Mutating an antibody Fv against primosomal replication protein N

The target is primosomal replication protein N from Pelomicrobium, a member of a family that helps bacteria restart stalled DNA replication. The site takes in a helical stretch, several strands and nearby loops. The structures here are model-generated, and every effect on binding is computed from them, not measured.

Target sequence: MNRVLLSGRTAALSPLRRTPAGIPVLDFRIRHGSEQMEAGHVRRVEGEVEAVCVGPLAETIAAAGQGSGARFGGFLANRRQGSSQVVLHVTEFELLKD

Starting Fv: VH: QVQLVQSGSEVKKPGASVTVSCKASGYSLAAVFLHWVRQAPGQGLEWIGWILRKNGETNYGQKFEDRVSMTRETSISTAYMELRSLRSDDTAVYYCLTILYSFGTQESYWGQGTLVTVSS VL: DIQMTQSPSTLSASVGDRVTITCRASQTISFWLAWYQQKPGKAPNILIYKASTLQNGVPARFSGGGSGTEFTLTISGLQPDDFATYYCQQYVVAPLTFGQGTKVEIK

Predicted complex (target, then binder):
Amino acid sequence: MNRVLLSGRTAALSPLRRTPAGIPVLDFRIRHGSEQMEAGHVRRVEGEVEAVCVGPLAETIAAAGQGSGARFGGFLANRRQGSSQVVLHVTEFELLKD
Amino acid sequence: QVQLVQSGSEVKKPGASVTVSCKASGYSLAAVFLHWVRQAPGQGLEWIGWILRKNGETNYGQKFEDRVSMTRETSISTAYMELRSLRSDDTAVYYCLTILYSFGTQESYWGQGTLVTVSS
Amino acid sequence: DIQMTQSPSTLSASVGDRVTITCRASQTISFWLAWYQQKPGKAPNILIYKASTLQNGVPARFSGGGSGTEFTLTISGLQPDDFATYYCQQYVVAPLTFGQGTKVEIK
């Protein structure tokens, strides 16, 4: 199972790019903030996650614009073979109200 | 629930212009692109272009670039498509539509259609 | 532009039949293909997106298949409500393009 759900705001939107076949690709970050229960304690969590979206959804995320609040669904993969850096591959996107 | 309501049918003469409106309603209107397509009698669907709700940016099909203008008025949640220099082969039902992405679904919302008839 | 080609243009069938409609793209669209049903005087209604995912509320007798450049819509056990015109559409890139349509008629 490799499934991640994350809410946040889009940040660092790169220019929309295309594969050789013309498929849209968007590289961006998701700025997240929440309160979480960890080991019996409430913890404030803040951070940014590296993200990529491939396909027509990439155009939708780009057009919604930087700073958009949304819920993201996808899977994690290494940035490159042998790297320990992970990127969230976004396959689902839902804009939040406001 | 998103709803797209279009202006009424039009009868025009060749050389005239027509403007079709499309009003959006709904609590969570997250539509980013508003597309326009048309369907001539007995024919298939033809894409005309899109307008971005946020900033008014447009992208027109090559066939229509010289004759179409798309605008929107965000204060009343309404988009407009103007087609100029009308010809008889512009007779068609014109639709606005949007696609909204959500978890586990991809919703397609279409206006009811606007018949434009171009005849002498 | 990506051209979408449907076949057949018209299909005569009886209630209970299994029918298959084919759609071909002029270049790969991966799985970003939708199928629509349209009845006279009405806007199209989406049946399937991502080539094979049924829209909520669509009967299970509809199924979609394929990827890349070749796609199918299958109706298993045709019902009276299914006599309509069907369109495929790619939504991977603008301009959004549609197949020419397939009219499914009662035999």

Binder residues carry H: for the heavy chain or L: for the light chain, and residues without a prefix belong to the target. Numbering runs sequentially along each chain, not by an antibody scheme. Each trial is compared with the parent, the best design up to that point.

At the start, CDR-H3 lies against the target's strands. H:Phe103 rests on Leu5, Arg71 to Gly73 and Glu92 to Glu94, H:Ser102 hydrogen bonds to Glu94, and the backbone of H:Gly104 bonds to Glu92. The helix is met by H:Tyr101 at Leu57 and Thr60, H:Phe33 at Glu59 and Ala63, H:Leu52 at Ala63, and H:Lys54 at the Ala64 backbone. From the light chain, L:Trp32, L:Tyr91 and L:Val92 cover the patch around Ile23 and Pro56.

Trial 1. The combination of H:Y27D and L:V92L is expected to leave affinity for the target about where it is. H:Tyr27 in CDR-H1 has no stable contact, and the aspartate only grazes Lys97. In CDR-L3, leucine sits against Ile23 as valine does, so one aliphatic contact replaces another. H:Leu29 picks up Lys97 and H:Phe33 picks up Thr60, while L:Trp32 lets go of Val54. The starting design remains the parent.

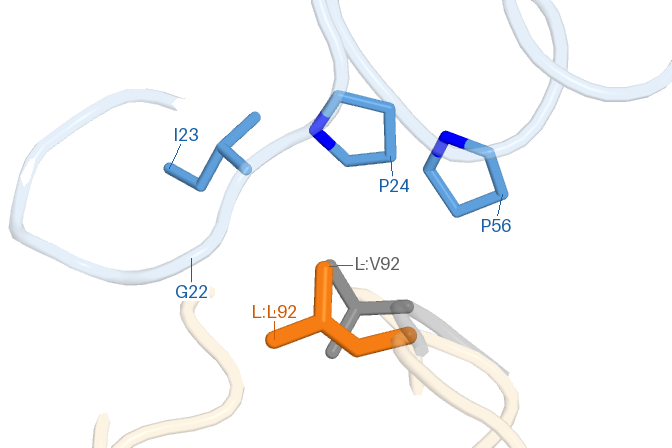
L:V92L near target Gly22, Ile23, Pro24 and Pro56, with the old side chain in gray, the new one in orange and target residues in blue. In every panel, a dashed line is a polar contact in that particular model; some don't hold up in repeat predictions, and the text doesn't count them.

Trial 2. Following H:Y101T and H:F103I in CDR-H3, the complex shows greatly improved predicted binding. H:Thr101 gives up the tyrosine's packing on Leu57 and Thr60 and hydrogen bonds to the backbone of Phe93. H:Ile103 covers less than the phenylalanine does, keeping Arg71, Phe72 and Glu92, but its backbone now bonds to Glu94. Between them, H:Ser102 trades its hydrogen bond to Glu94 for packing. A plausible reading is that smaller, beta-branched residues, which favor an extended backbone, let the loop settle along the Glu92 to Glu94 strand. Neither mutation can be credited alone, and both pass into the new parent.

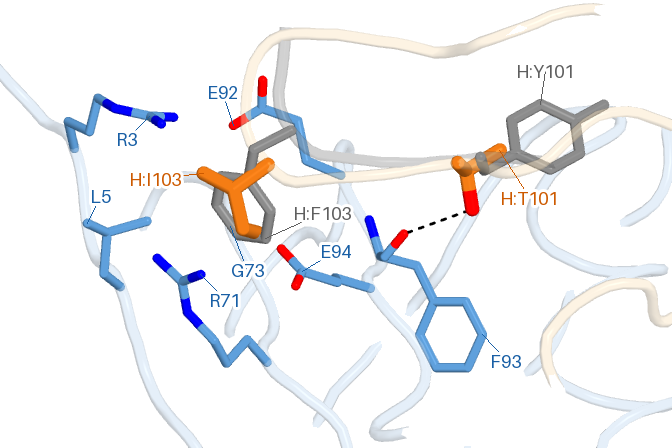
H:Y101T and H:F103I with target Leu5, Arg71, Gly73 and Glu92 to Glu94.

Trial 3. The H:S102R variant is predicted to bind the target more strongly. Serine only leans on Glu94, whereas arginine keeps that packing and adds a salt bridge. A long, positive side chain beside an acidic one is the likely source of the gain. H:Thr101 also reaches Leu57, although L:Gln27 loses a hydrogen bond to the Ala21 backbone. This variant becomes the parent.

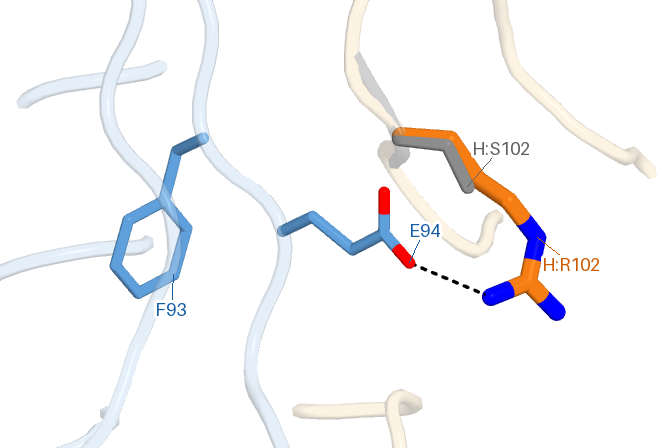
H:S102R beside target Phe93 and Glu94.

Trial 4. Pairing H:G104V with L:V92I is expected to lower affinity sharply. The backbone at H:104 still bonds to Glu92, and L:Ile92 still touches Ile23. Elsewhere H:Ala30 gains Leu95, while H:Thr101 slips off Leu57 and H:Tyr27 off Lys97. These shifts hardly explain so large a drop. Glycine may allow a loop shape that valine cannot adopt, but the two mutations are not tested separately. Neither is kept.

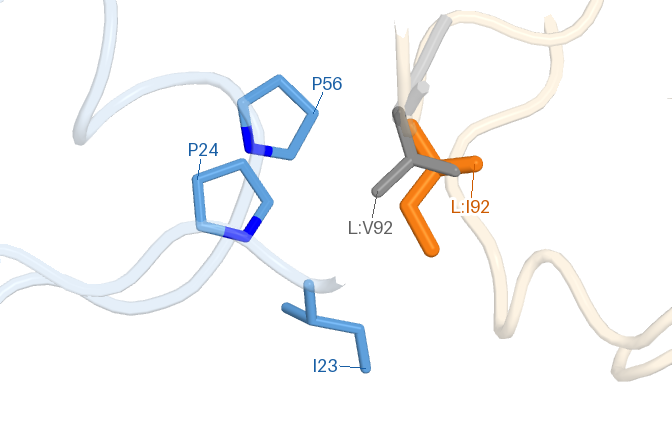
L:V92I near target Ile23, Pro24 and Pro56.

Trial 5. After H:I103N, the complex shows severely impaired predicted binding. Isoleucine lies on Arg71, Phe72 and Glu92 and makes a backbone bond to Glu94, but asparagine merely brushes Glu94. H:Thr101 also loses both Leu57 and its bond to Phe93. Although Arg71 and Glu92 end in charges, their stems offer nonpolar surface, which a polar amide suits poorly. The packing at H:103 appears to hold the neighboring part of the loop in place too. The parent stands.

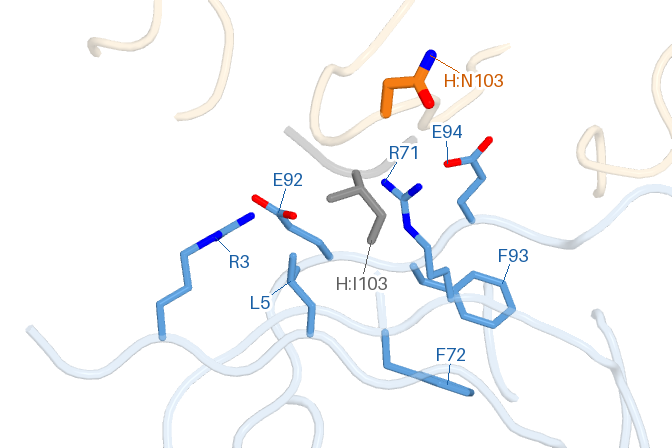
H:I103N with target Arg71, Phe72 and Glu92 to Glu94.

Trial 6. All told, the H:F33L variant binds more weakly in the model. The phenylalanine in CDR-H1 spans Glu59, Thr60 and Ala63 on the helix, and leucine finds no lasting contact there. It probably lacks the reach and flat face of the ring. The light chain makes new contacts with Ala21, Gly22 and Pro56, but they do not compensate. H:Phe33 stays.

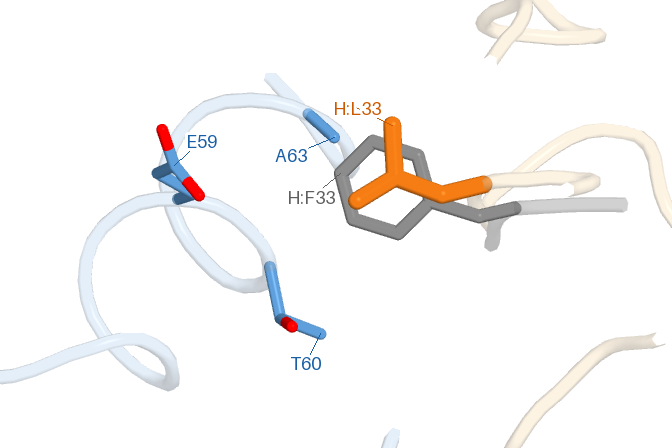
H:F33L facing target Glu59, Thr60 and Ala63.

Trial 7. Together, H:V32T and H:F33W are expected to reduce affinity. H:Val32 sits against Thr60 and Ala63, and threonine, similar in shape but polar, holds neither. Tryptophan keeps Glu59 and Ala63 but misses Thr60, so the larger ring covers no more of the helix. H:Ala31 gains Ala64, and the light chain gains Ala21 and Pro56. The looser hold around Thr60 may be the cost, though it cannot be assigned to one mutation. Both are dropped.

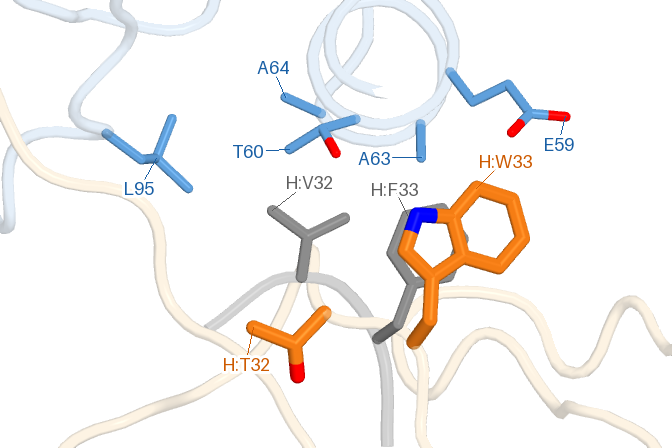
H:V32T and H:F33W along target Glu59, Thr60, Ala63 and Ala64.

Trial 8. With H:R102H and H:I103R, predicted binding is heavily impaired. The model cannot place the Fv with confidence, so there are no new contacts to read. Histidine is shorter than arginine and mostly neutral, making it a poor substitute in the salt bridge to Glu94. Arginine at H:103 would bring a positive charge to a packing site next to Arg71. Either could be responsible, and the parent is unchanged.

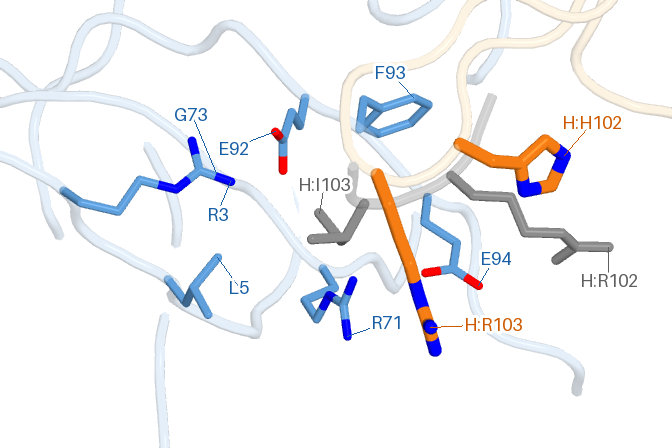
H:R102H and H:I103R with target Arg71, Glu92, Phe93 and Glu94.

Trial 9. The variant carrying H:L29I and H:I103T is predicted to bind far more weakly. It also yields no reliable pose. In the parent, H:Leu29 only skims Leu95, while H:Ile103 is central to the strand contact. Threonine keeps the beta branch but is smaller and carries a hydroxyl. Lost nonpolar packing would agree with the asparagine result, although H:L29I could also disturb CDR-H1. Neither is carried forward.

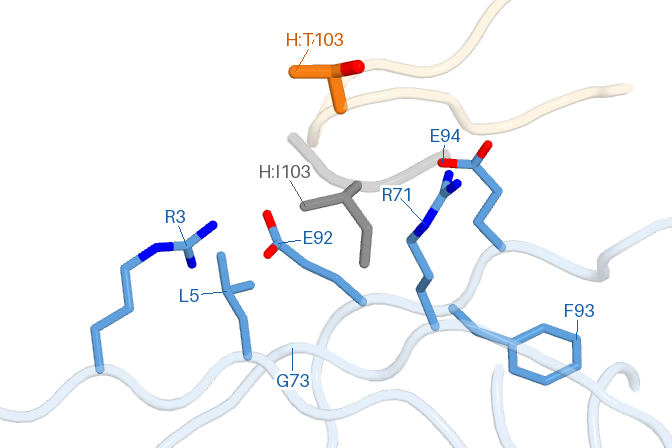
H:I103T laid onto the parent's pose, near target Leu5, Arg71 and Glu92 to Glu94.

Trial 10. H:I103L in the binder is expected to lower affinity, though less steeply than asparagine at the same position. Leucine keeps the packing on Arg71, Phe72 and Glu92 and the backbone bond to Glu94. The only contact lost is a peripheral one, H:Tyr27 with Lys97, so the contacts say little about the cause. Nonpolar character seems to preserve the arrangement, with isoleucine's shape perhaps fitting it more closely. H:Ile103 is retained.

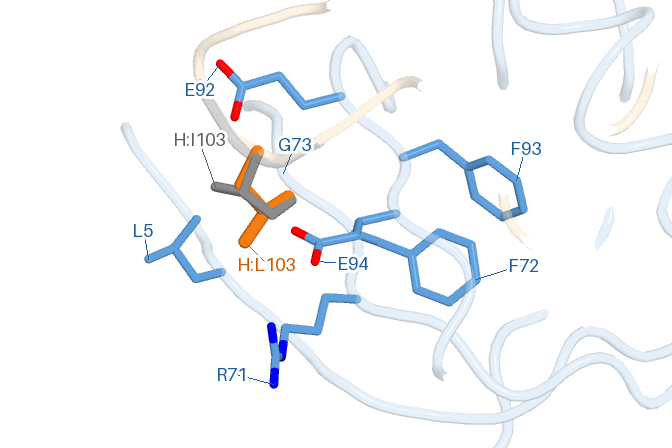
H:I103L against target Arg71, Phe72, Glu92 and Glu94.

Trial 11. Following H:F33L and H:G104D, the complex shows weaker computed binding. This time H:Leu33 touches Glu59 and Ala63, but it still lacks the phenylalanine's contact with Thr60. H:Asp104 keeps the backbone bond to Glu92 and forms a salt bridge with Arg3, yet it also puts a negative charge close to Glu92. Attraction and repulsion may offset each other. H:F33L alone gives a similar predicted loss, so the aspartate shows no clear benefit or cost of its own. The parent stands.

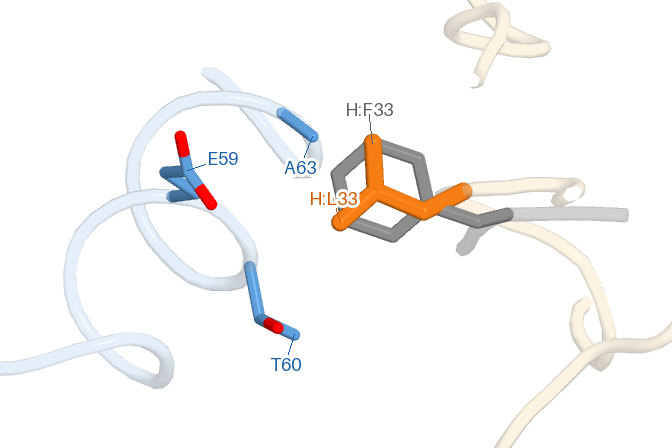
H:F33L next to target Glu59, Thr60 and Ala63.

Trial 12. The H:L29I and H:I103K variant binds much more weakly in the model. No dependable pose emerges. Lysine has a nonpolar stem, but its charged tip would lie near Arg71, where isoleucine packs in the parent. Acidic Glu92 and Glu94 nearby do not seem to make up for that. H:L29I again confounds the reading, and both mutations are set aside.

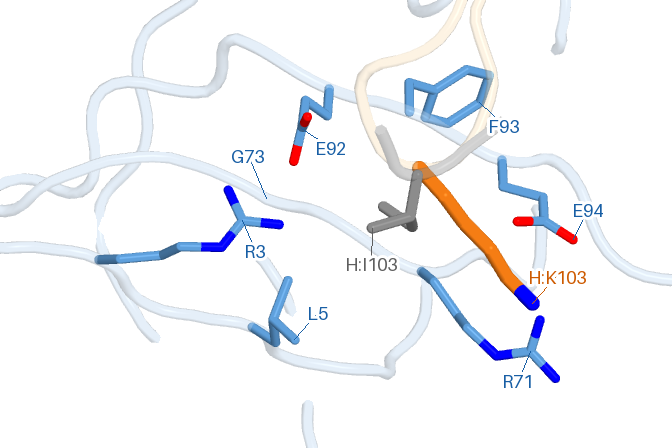
H:I103K overlaid on the parent's pose, with target Arg71, Gly73, Glu92 and Glu94.

Trial 13. Combining H:F33L with H:L52F is expected to cut affinity steeply. H:Leu33 makes only glancing contact with Thr60 and Ala63. In CDR-H2, H:Phe52 extends beyond the leucine's Ala63 contact to Ala64 and Leu95. H:Trp50 and H:Asn55 gain Ala63, and H:Lys54 exchanges its bond to the Ala64 backbone for a salt bridge with Asp98, while H:Thr101 loses Leu57. The drop exceeds that of H:F33L alone, which suggests that a ring at H:52 shifts the Fv unfavorably despite the added contacts. Neither mutation is kept.

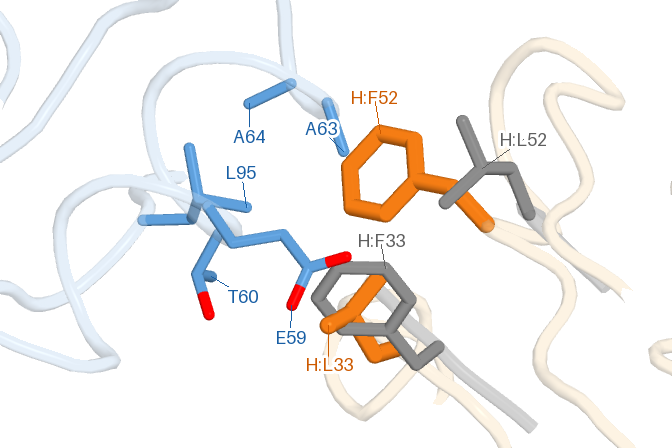
H:F33L and H:L52F with target Glu59, Thr60, Ala63, Ala64 and Leu95.

Trial 14. After L:T28R, predicted binding is essentially unchanged. Neither threonine nor arginine at this CDR-L1 position holds a contact with the target, so the new charge has no evident partner. L:Gln27 bonds to the Ala21 backbone and L:Val92 touches Pro56, but both contacts also appear in variants with an unaltered light chain. The parent stays as it is.

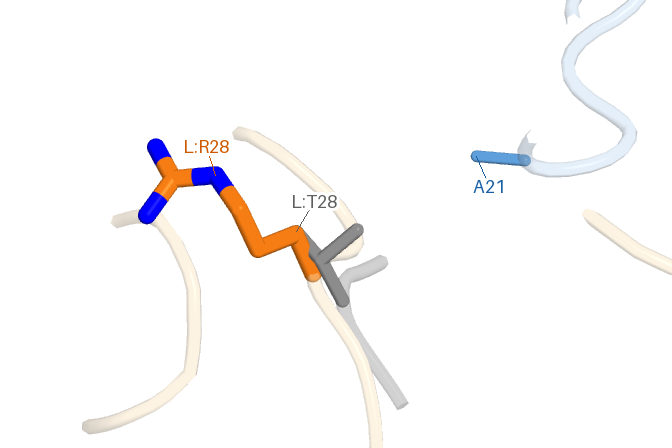
L:T28R near target Ala21.

Trial 15. Overall, the H:L52V variant is predicted to bind more strongly. Valine keeps the leucine's contact with Ala63 using a shorter side chain. H:Ala30 gains Leu95 and the light chain gains Ala21 and Pro56, while H:Tyr27 leaves Lys97. Less bulk here may let the heavy chain seat better on the helix, which would fit the phenylalanine result, though the contacts alone do not establish it. This variant becomes the parent.

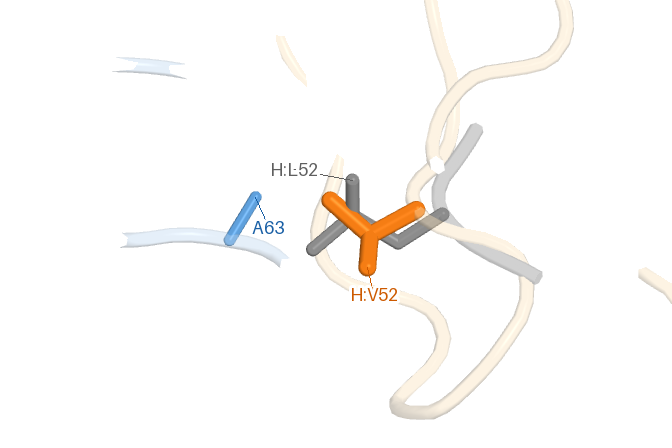
H:L52V beside target Ala63.

Trial 16. H:V32K together with H:I103K is expected to lower affinity drastically. The pose is too uncertain to interpret. In the parent, H:Val32 lies on Thr60, Ala63 and Ala64, an uncharged patch, and H:Ile103 packs on the strands. Both mutations put a long, charged residue in place of a compact nonpolar one, so both footholds may suffer, in unknown shares. Neither is adopted.

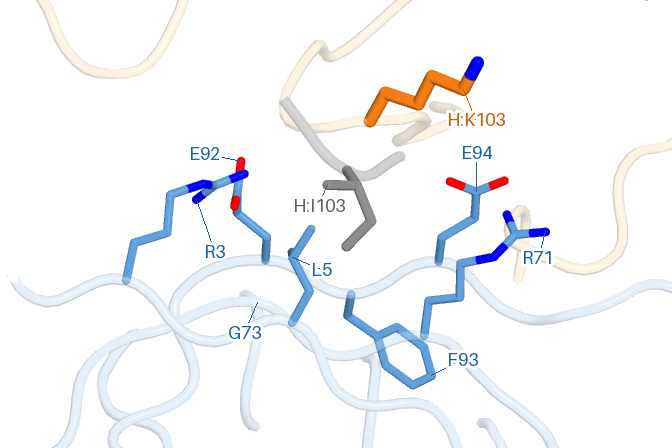
H:I103K superimposed on the parent's pose, near target Leu5, Arg71 and Glu92 to Glu94.

Trial 17. Following H:V32A, the complex shows impaired binding in the model. Alanine keeps Thr60 but no longer reaches Ala63 or Ala64, and H:Ala30 loses Leu95. Valine's methyl groups appear to fill the space over these small helix residues. Trimming a side chain helps the prediction at H:52, where the contact survives, but here it removes packing. H:Val32 stays.

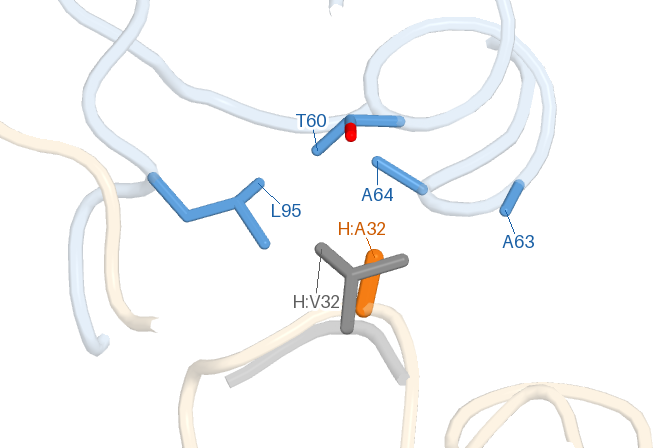
H:V32A with target Thr60, Ala63, Ala64 and Leu95.

The best design is the parent from trial 15, carrying H:L52V, H:Y101T, H:S102R and H:F103I with the light chain unchanged. Its interface is modelled with confidence, and it is predicted to bind far more strongly than the start.

Final Fv: VH: QVQLVQSGSEVKKPGASVTVSCKASGYSLAAVFLHWVRQAPGQGLEWIGWIVRKNGETNYGQKFEDRVSMTRETSISTAYMELRSLRSDDTAVYYCLTILTRIGTQESYWGQGTLVTVSS VL: DIQMTQSPSTLSASVGDRVTITCRASQTISFWLAWYQQKPGKAPNILIYKASTLQNGVPARFSGGGSGTEFTLTISGLQPDDFATYYCQQYVVAPLTFGQGTKVEIK

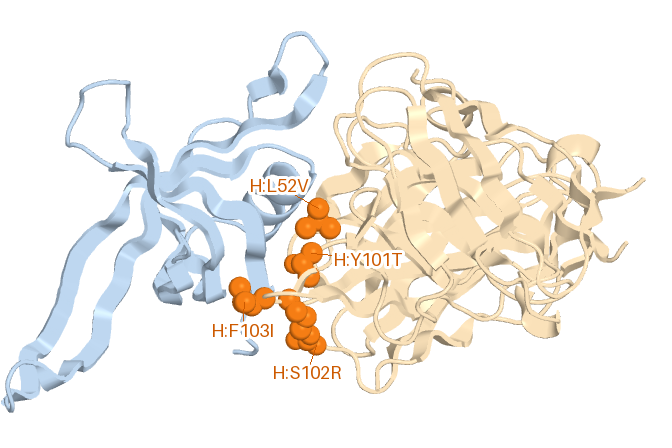
The whole final complex, with the target in pale blue, the binder in pale orange and the side chains that differ from the start as orange spheres.

On the target's strands, the predictions favor a CDR-H3 that hydrogen bonds along Glu92 to Glu94. That means threonine at H:101 for the Phe93 backbone, arginine at H:102 for the Glu94 charge, and isoleucine at H:103 on Arg71, Phe72 and Glu92. Leucine is a poorer choice at H:103, and every variant with a polar or charged residue there fares much worse. Glycine is the safest choice at H:104, although its replacements appear only alongside other mutations.

On the helix from Glu59 to Ala64, the predictions favor nonpolar side chains of well-matched size: valine at H:32, phenylalanine at H:33 and valine at H:52. They argue against shrinking H:32 or H:33 and, less firmly, against a polar residue at H:32 or an aromatic one at H:52. L:Trp32, L:Tyr91 and L:Val92 supply nonpolar cover for Ile23 and Pro56, while charges added at H:27 and L:28, at the edge of the site, bring no evident predicted gain.